Replacements in a minibinder against SecB

The target was the protein-export chaperone SecB from Bacteroidota.

Target sequence: MNIQLKEWRVKNLSCASKQEEMIDVPSDDNKKFQLSFGHAFSNENAKEFFLGFKIGIVEKTFDLELEIIFVFETDSEIDEGFKDSAFLKINAPAIAFPYIRSYISNLTLQSGYPPIILPSINFVALNESKNN

Starting binder sequence: MKKFKFEFEENGVKVTFKLYISDKGDYFIIEKEFEKEENGKTIKVEGEFINKDKEEVEELIDFLEKKDPEEVLKEFMKDKLFRSFLEKLVKKN

Computed backbone of the complex, before any changes:
């Protein structure tokens, strides 16, 4: 089975300045960067699936929130085994994430803030903990 | 794993929402299922989400355990990411 990224679209974006002395910036790196991502597919379109990310970033001078959806196409019909497959759990997120990293870095730079570079995510390691 | 199931029926439309929340220590896995039955047709949407915000997930669990189905549905549809999936997939009918 092959998967191809067909398109992506920002569904929600906010990037708002804030006063440094009025905001407690979390000292914990896990609280500065919040990630939620997932997938969806339907019995109505057996060769298409969606991958979505919600990213929150808390900085001293701004807050950023991004929701973005990627549309993937498969060369064969999606079956019940697909939801546990490496194509969905590893390959698709690994294809999509560089686009998100680039988007946020460019957005913050062009908005006059210190550029943000998202950390690398090891989707293989993330899915290994689920199997245990 | 916590399991939640909510069913709604109005004007010949049946909607089922299911949530499964698994604690993996460093993050949570939230599985969502949506099913809509109307005029003899069934549409099913499945999604799986990883959430690293423990406080947010614990608040969600508390809410799901204490709320009636209609309030849960309203809150469930506030999830913009899953709502976008539903809108794109369901409206293609």
């Amino acid at each position: 089975m092959n998967i191809q990224l067909k398109e992506w679209r920002v569904k929600n974006l906010s990037c708002a300045s804030k006063q440094e002395e009025m905001i407690d910036v979390p000292s914990d790196d896990n609280k500065k960067f919040q990630l939620s991502f997932g997938h969806a597919f339907s019995n109505e379109n057996a060769k298409e699936f969606f991958l979505g990310f919600k990213i929150g970033i808390v900085e001293k001078t701004f807050d950023l929130e991004l929701e973005i959806i990627f549309v993937f196409e498969t060369d064969s019909e999606i079956d019940e085994g697909f939801k546990d497959s490496a194509f969905l759990k590893i390959n698709a997120p690994a294809i999509a994430f560089p686009y998100i990293r680039s988007y946020i870095s460019n957005l913050t730079l062009q908005s006059g803030y210190p550029p943000i570079i998202l950390p690398s995510i090891n989707f293989v390691a993330l899915n290994e903990s689920k199997n245990n | 794993m916590k399991k939640f199931k909510f069913e709604f029926e109005e004007n010949g439309v049946k909607v089922t929402f299911k949530l499964y929340i698994s604690d993996k220590g460093d993050y949570f896995i939230i599985e969502k299922e949506f099913e809509k039955e109307e005029n003899g047709k069934t549409i099913k949407v499945e999604g799986e989400f990883i959430n690293k915000d423990k406080e947010e997930v614990e608040e969600l669990i508390d809410f799901l355990e204490k709320k009636d189905p209609e309030e849960v549905l309203k809150e469930f549809m506030k999830d913009k990411l899953f709502r976008s999936f539903l809108e794109k997939l369901v409206k293609k009918n």

All structures and outcomes here were computed rather than measured, with each effect judged by comparing predicted interfaces.

The F49D mutant had improved predicted binding and became the reference. On the binder's fourth strand, F49 had rested against target F37 and G38, whereas D49 hydrogen-bonded to target S36. The strand pairing slid by two residues, so binder I50 paired with target L35 instead of F37, and binder T42 gained hydrogen bonds to target S42 and N43. The benefit may have come from this whole realignment.

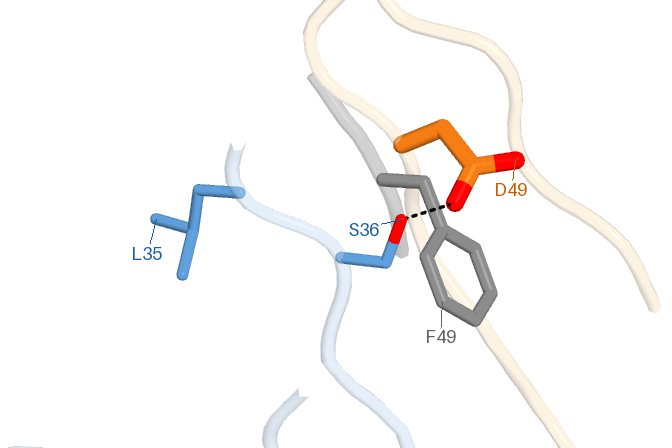
F49D near target L35 and S36, with the old binder laid onto the new pose (old side chain gray, new orange, target residues blue). Dashes in these pictures mark polar contacts in a single prediction; the text goes by what most predictions agree on, which may be fewer bonds.

Calculations indicated that G40Q strongly disfavored complex formation. In a binder loop, the backbone of G40 had hydrogen-bonded to target N43, but the mutant could not be placed reliably. The loop may need glycine's small size or backbone freedom.

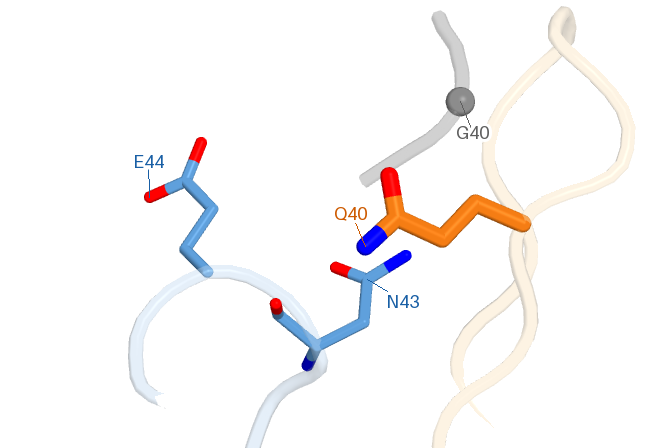
G40Q laid onto the reference pose, near target N43 and E44.

For D49I, predicted affinity fell far below that of the reference. Isoleucine still touched target S36 but could not hydrogen-bond through its side chain, and binder K44 lost its salt bridge to target E80. As with phenylalanine, a nonpolar group seemed less suitable here than aspartate.

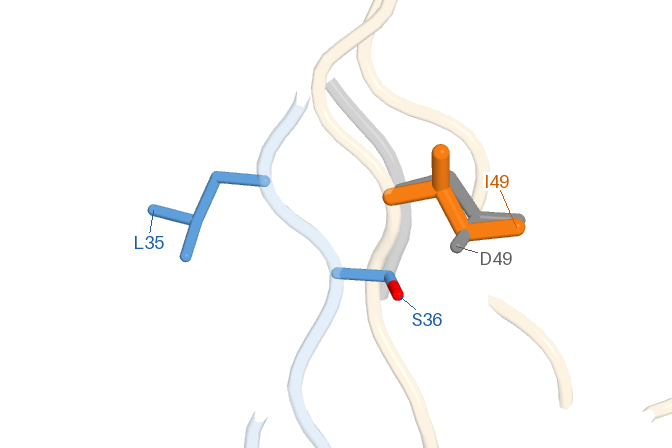
D49I beside target L35 and S36.

Following G40S, the complex showed greatly impaired predicted binding. Where binder G40 had bonded to target N43, there was again no dependable pose. That even serine fared so badly suggested a need for glycine itself.

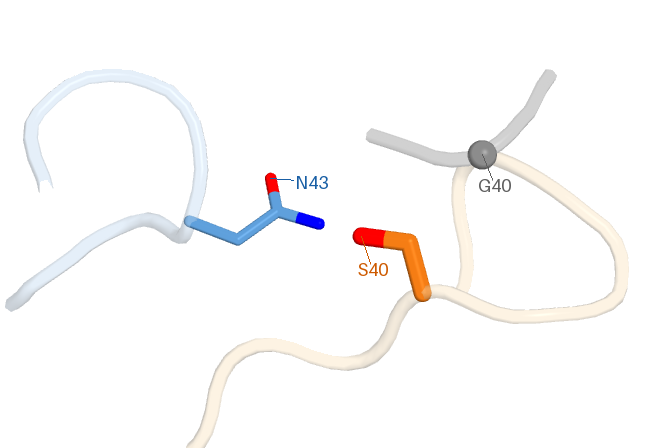
G40S laid onto the reference pose, near target N43.

The complex bearing I50F+L81H was predicted to be much looser than the reference. Binder I50 had touched target L126, while L81, on the binder's third helix, had lain against target F37, G52, F53 and E67. No trustworthy arrangement emerged. Extra bulk on the strand or a polar ring on a largely nonpolar patch could have been responsible.

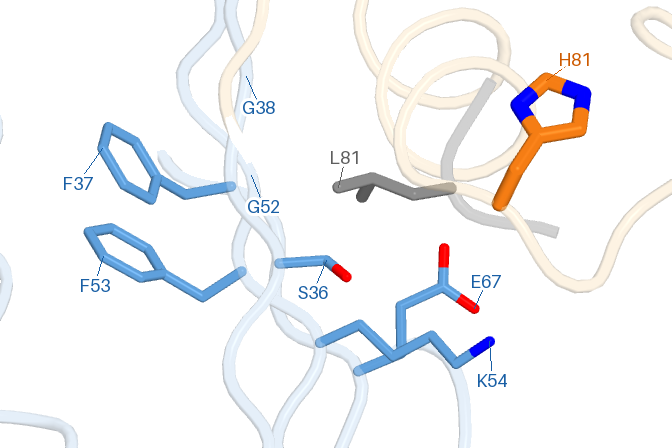
L81H laid onto the reference pose, near target F37, G52, F53 and E67.

With I50L, the binder's modelled grip stayed about as it was, and I50 was retained. Leucine kept the backbone hydrogen bond to target L35 but lost contact with target L126, suggesting that this side-chain contact mattered little.

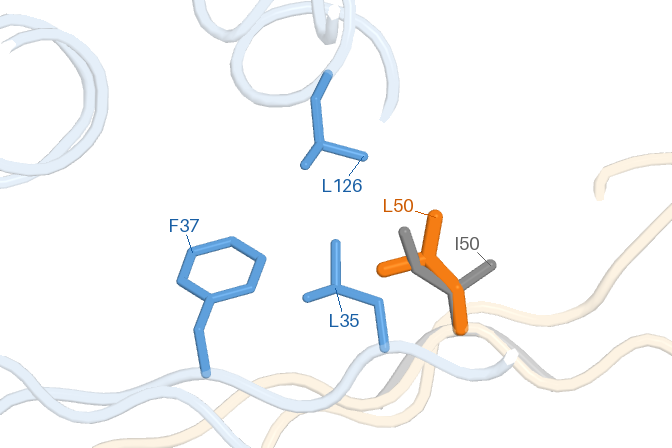
I50L with target L35, F37 and L126.

The K41R+K88T mutant had impaired predicted binding. Binder R41, on the fourth strand, preserved the salt bridge to target E44, and T88, on the third helix, still touched target F50. Elsewhere, salt bridges from binder E46 to target K89 and binder E87 to target K11 disappeared. Those losses may explain the decline, though neither replacement could be singled out.

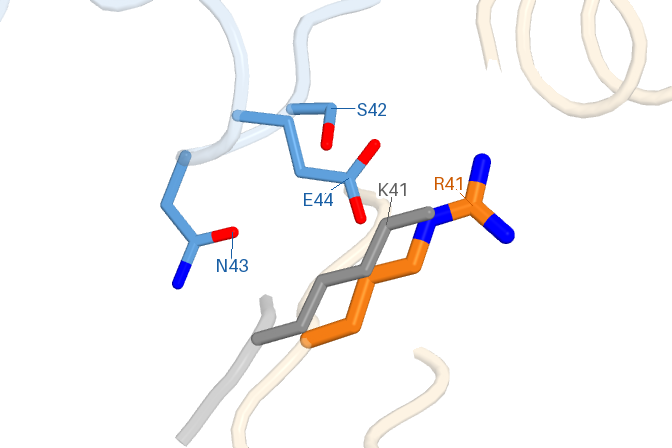
K41R beside target S42, N43 and E44.

By calculation, E46S+F85T disfavored complex formation. Binder S46 kept the strand's hydrogen bonds to target H39 but lost the salt bridge to target K89. On the binder's third helix, F85 had covered target G38, H39, A40, F50, L51, G52 and I69, whereas threonine reached only A40. Either loss could have contributed.

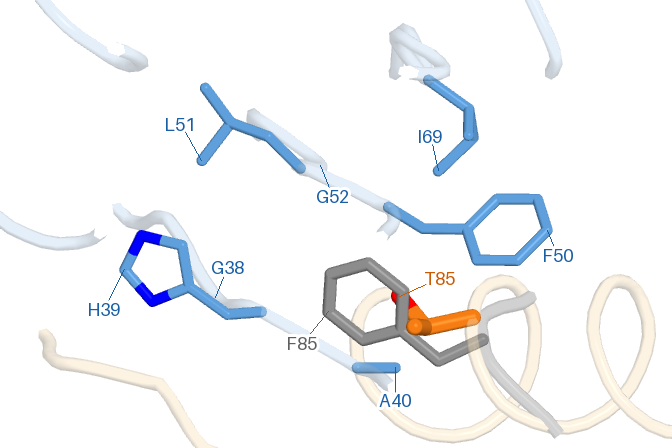
F85T facing the target surface around G38, A40, F50 and G52.

For E31D+F85W, computed affinity fell. On the binder's third strand, D31 gave up the contact E31 had made with target K130. Binder W85 found no stable contact, and the pose shifted. Tryptophan may have been too large for the phenylalanine site, although its effect was not isolated.

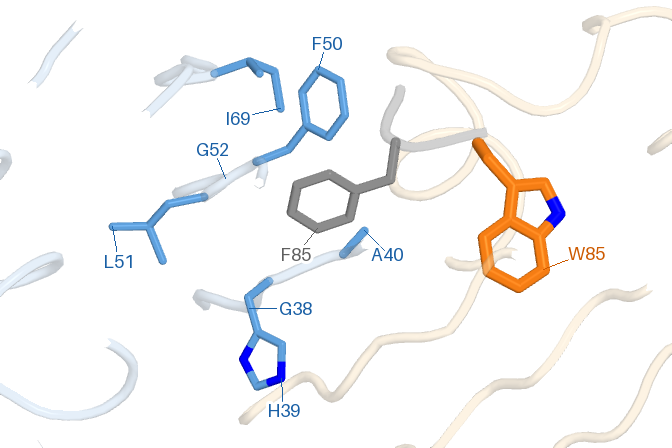
F85W with target G38, A40, F50, G52 and I69.

Following K52E, predicted binding was essentially unchanged, and the reference kept K52. This binder loop residue had touched target N30, while glutamate had no lasting partner, so the contact appeared dispensable.

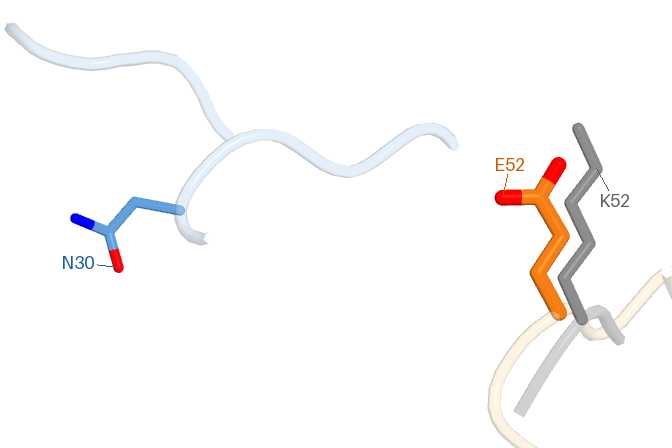
K52E near target N30.

The K41E complex was expected to be far looser than the reference. Binder K41 had formed a salt bridge with target E44, and the mutant could not be docked with confidence. Reversing the charge probably turned attraction into repulsion.

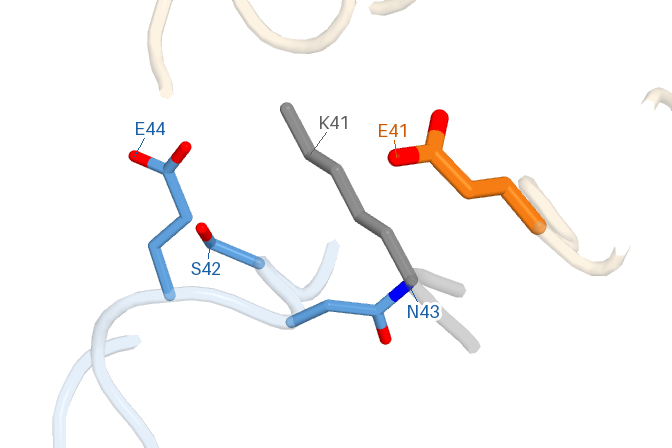
K41E with target S42, N43 and E44.

Altering the binder by K88E tightened its predicted grip, and this mutant became the reference. Binder K88 had simply leaned on target F50. Glutamate kept that contact, reached target I69 and formed salt bridges with target R9 and K11. A negative charge likely suited these basic neighbors in a way that neither lysine nor threonine could.

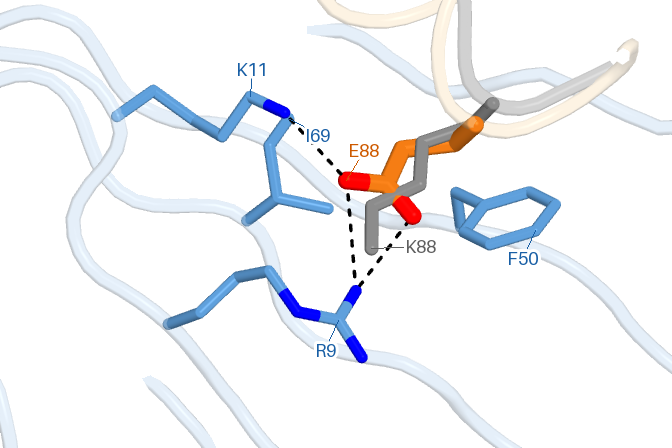
K88E among target R9, K11, F50 and I69.

The L81I+F85V mutant was severely impaired in modelled binding. Binder I81 kept leucine's contacts and added target F53, but V85 retained only target A40 from the broad patch under phenylalanine. The contacts pointed toward position 85, though this pair alone could not establish that.

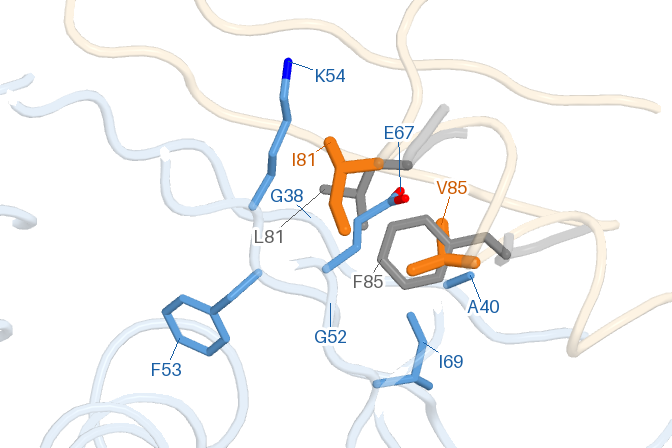
L81I+F85V near target A40, G52, F53, E67 and I69.

Calculations showed that F85V alone strongly disfavored complex formation, so it did not need L81I to do harm. Valine again reached only target A40, and binder S84 lost contact with target K11 and I69. Being hydrophobic was apparently not enough without the ring's reach.

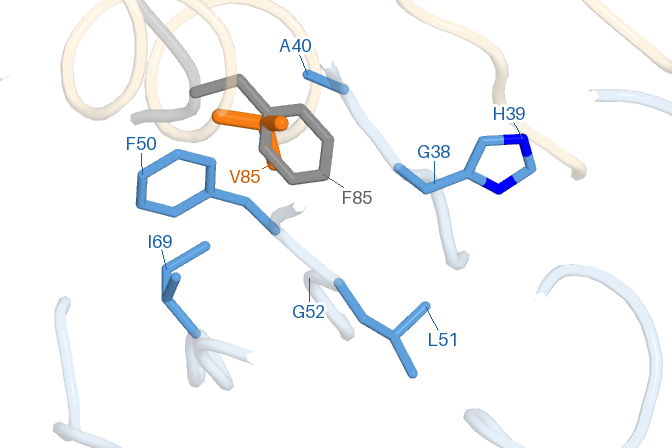
F85V facing target G38, A40, F50, G52 and I69.

For F85G, predicted affinity dropped steeply. Glycine merely grazed target A40 and lost the rest of the patch. Target G38 and G52 have no side chains, so they probably leave a shallow hollow that phenylalanine fills and smaller residues cannot.

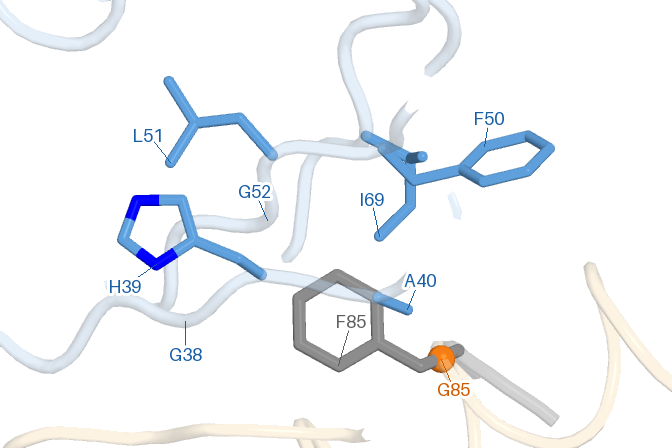
F85G opposite target G38, A40, F50 and G52.

Following E46P, computed binding was greatly impaired. Binder E46 had paired backbone to backbone with target H39, and the mutant yielded no reliable complex. Proline lacks an amide hydrogen and fits poorly within strands, so it likely broke the pairing that serine had preserved.

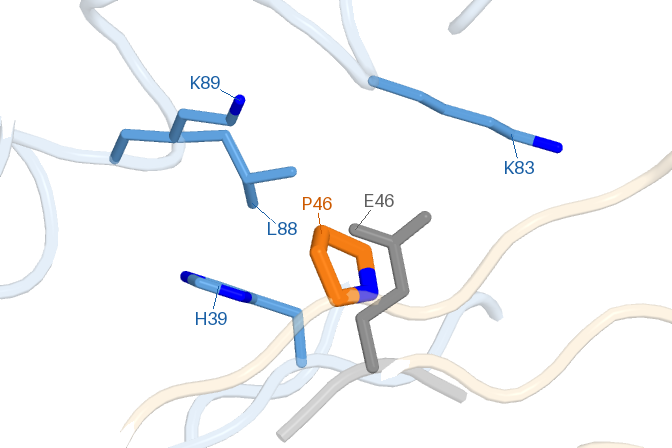
E46P near target H39, K83, L88 and K89.

The complex bearing V45I+E48T was predicted to be tighter, and both replacements entered the reference. On the binder's fourth strand, I45 touched target A40 as valine had. Binder T48 kept the backbone bond and packing with target F37 but gave up a salt bridge to target K130. The contacts did not explain the gain, although threonine's preference for strands may have contributed.

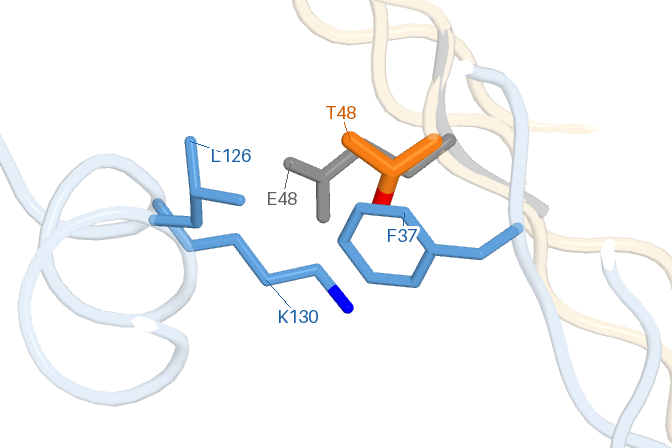
E48T with target F37, L126 and K130.

With G47I+K91R, the binder's modelled grip tightened, making this the reference. On the binder strand, I47 only brushed target F37 and G38, as glycine had. On the third helix, K91 had sat near the like charge of target K11, whereas R91 lay against target R9, also positive. Binder L81 gained contact with target S36. Added packing may have helped, but neither replacement was tested alone.

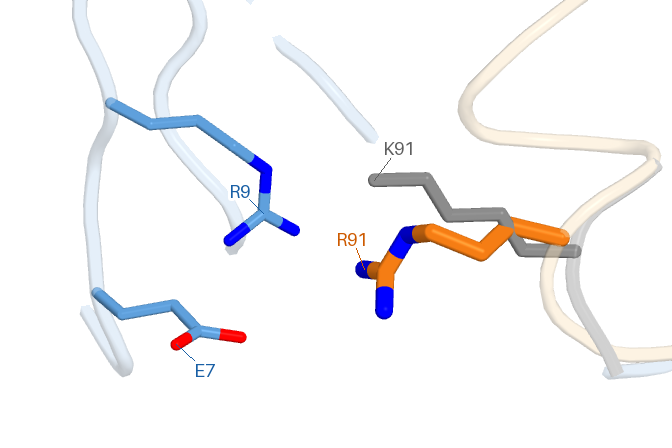
K91R beside target E7 and R9.

The L81S mutant had much poorer predicted binding. Binder L81 had nestled against target S36, F37, G52 and E67, while serine scarcely reached target K11. The pose shifted, binder F82 moved onto target G52 and F53, and binder G40 and T42 lost backbone hydrogen bonds to target N43 and S42, respectively. Leucine's nonpolar bulk probably helped seat the whole binder.

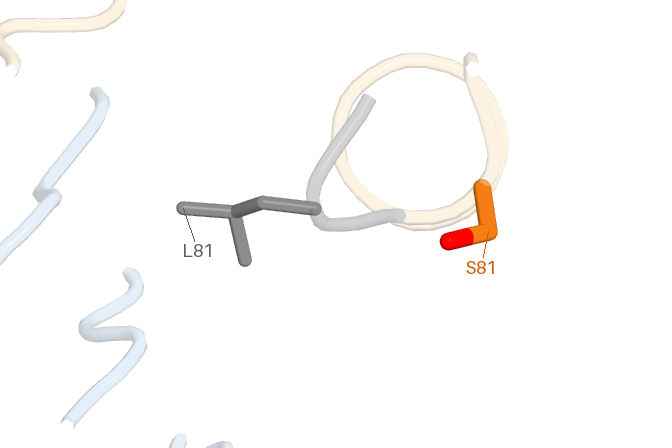
L81S with the old binder laid onto the new pose and no target residue near enough to draw.

The best design overall carried V45I+G47I+E48T+F49D+K88E+K91R. Its interface was modelled with confidence, and its predicted binding was far better than that of the starting binder.

Final binder sequence: MKKFKFEFEENGVKVTFKLYISDKGDYFIIEKEFEKEENGKTIKIEITDINKDKEEVEELIDFLEKKDPEEVLKEFMKDKLFRSFLEELVRKN

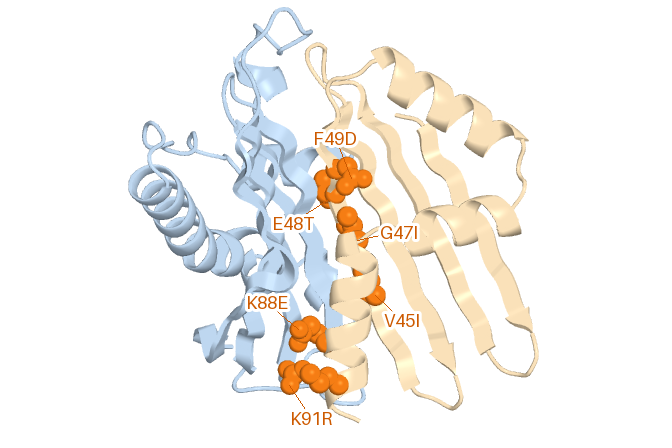
The final complex, with the target pale blue, the binder pale orange and side chains that differ from the start as orange spheres.

Against this target, the predictions favored a binder strand paired along target L35 to N43, together with a helix covering the adjacent sheet surface. In that strand and its preceding loop, they favored glycine at binder position 40, a positive residue at 41 facing target E44, an available backbone amide at 46 and aspartate at 49 facing target S36. On the helix, they favored a leucine-like side chain at 81, phenylalanine at 85 over target G38 and G52, and glutamate at 88 beside target R9 and K11. V45I+E48T and G47I+K91R were supported only as pairs, while binder positions 50 and 52 tolerated leucine and glutamate, respectively. The predictions argued against adding a side chain at binder position 40, a negative charge at 41, proline at 46, a nonpolar residue at 49, a small polar one at 81, and a smaller residue, or possibly a larger one, in place of F85.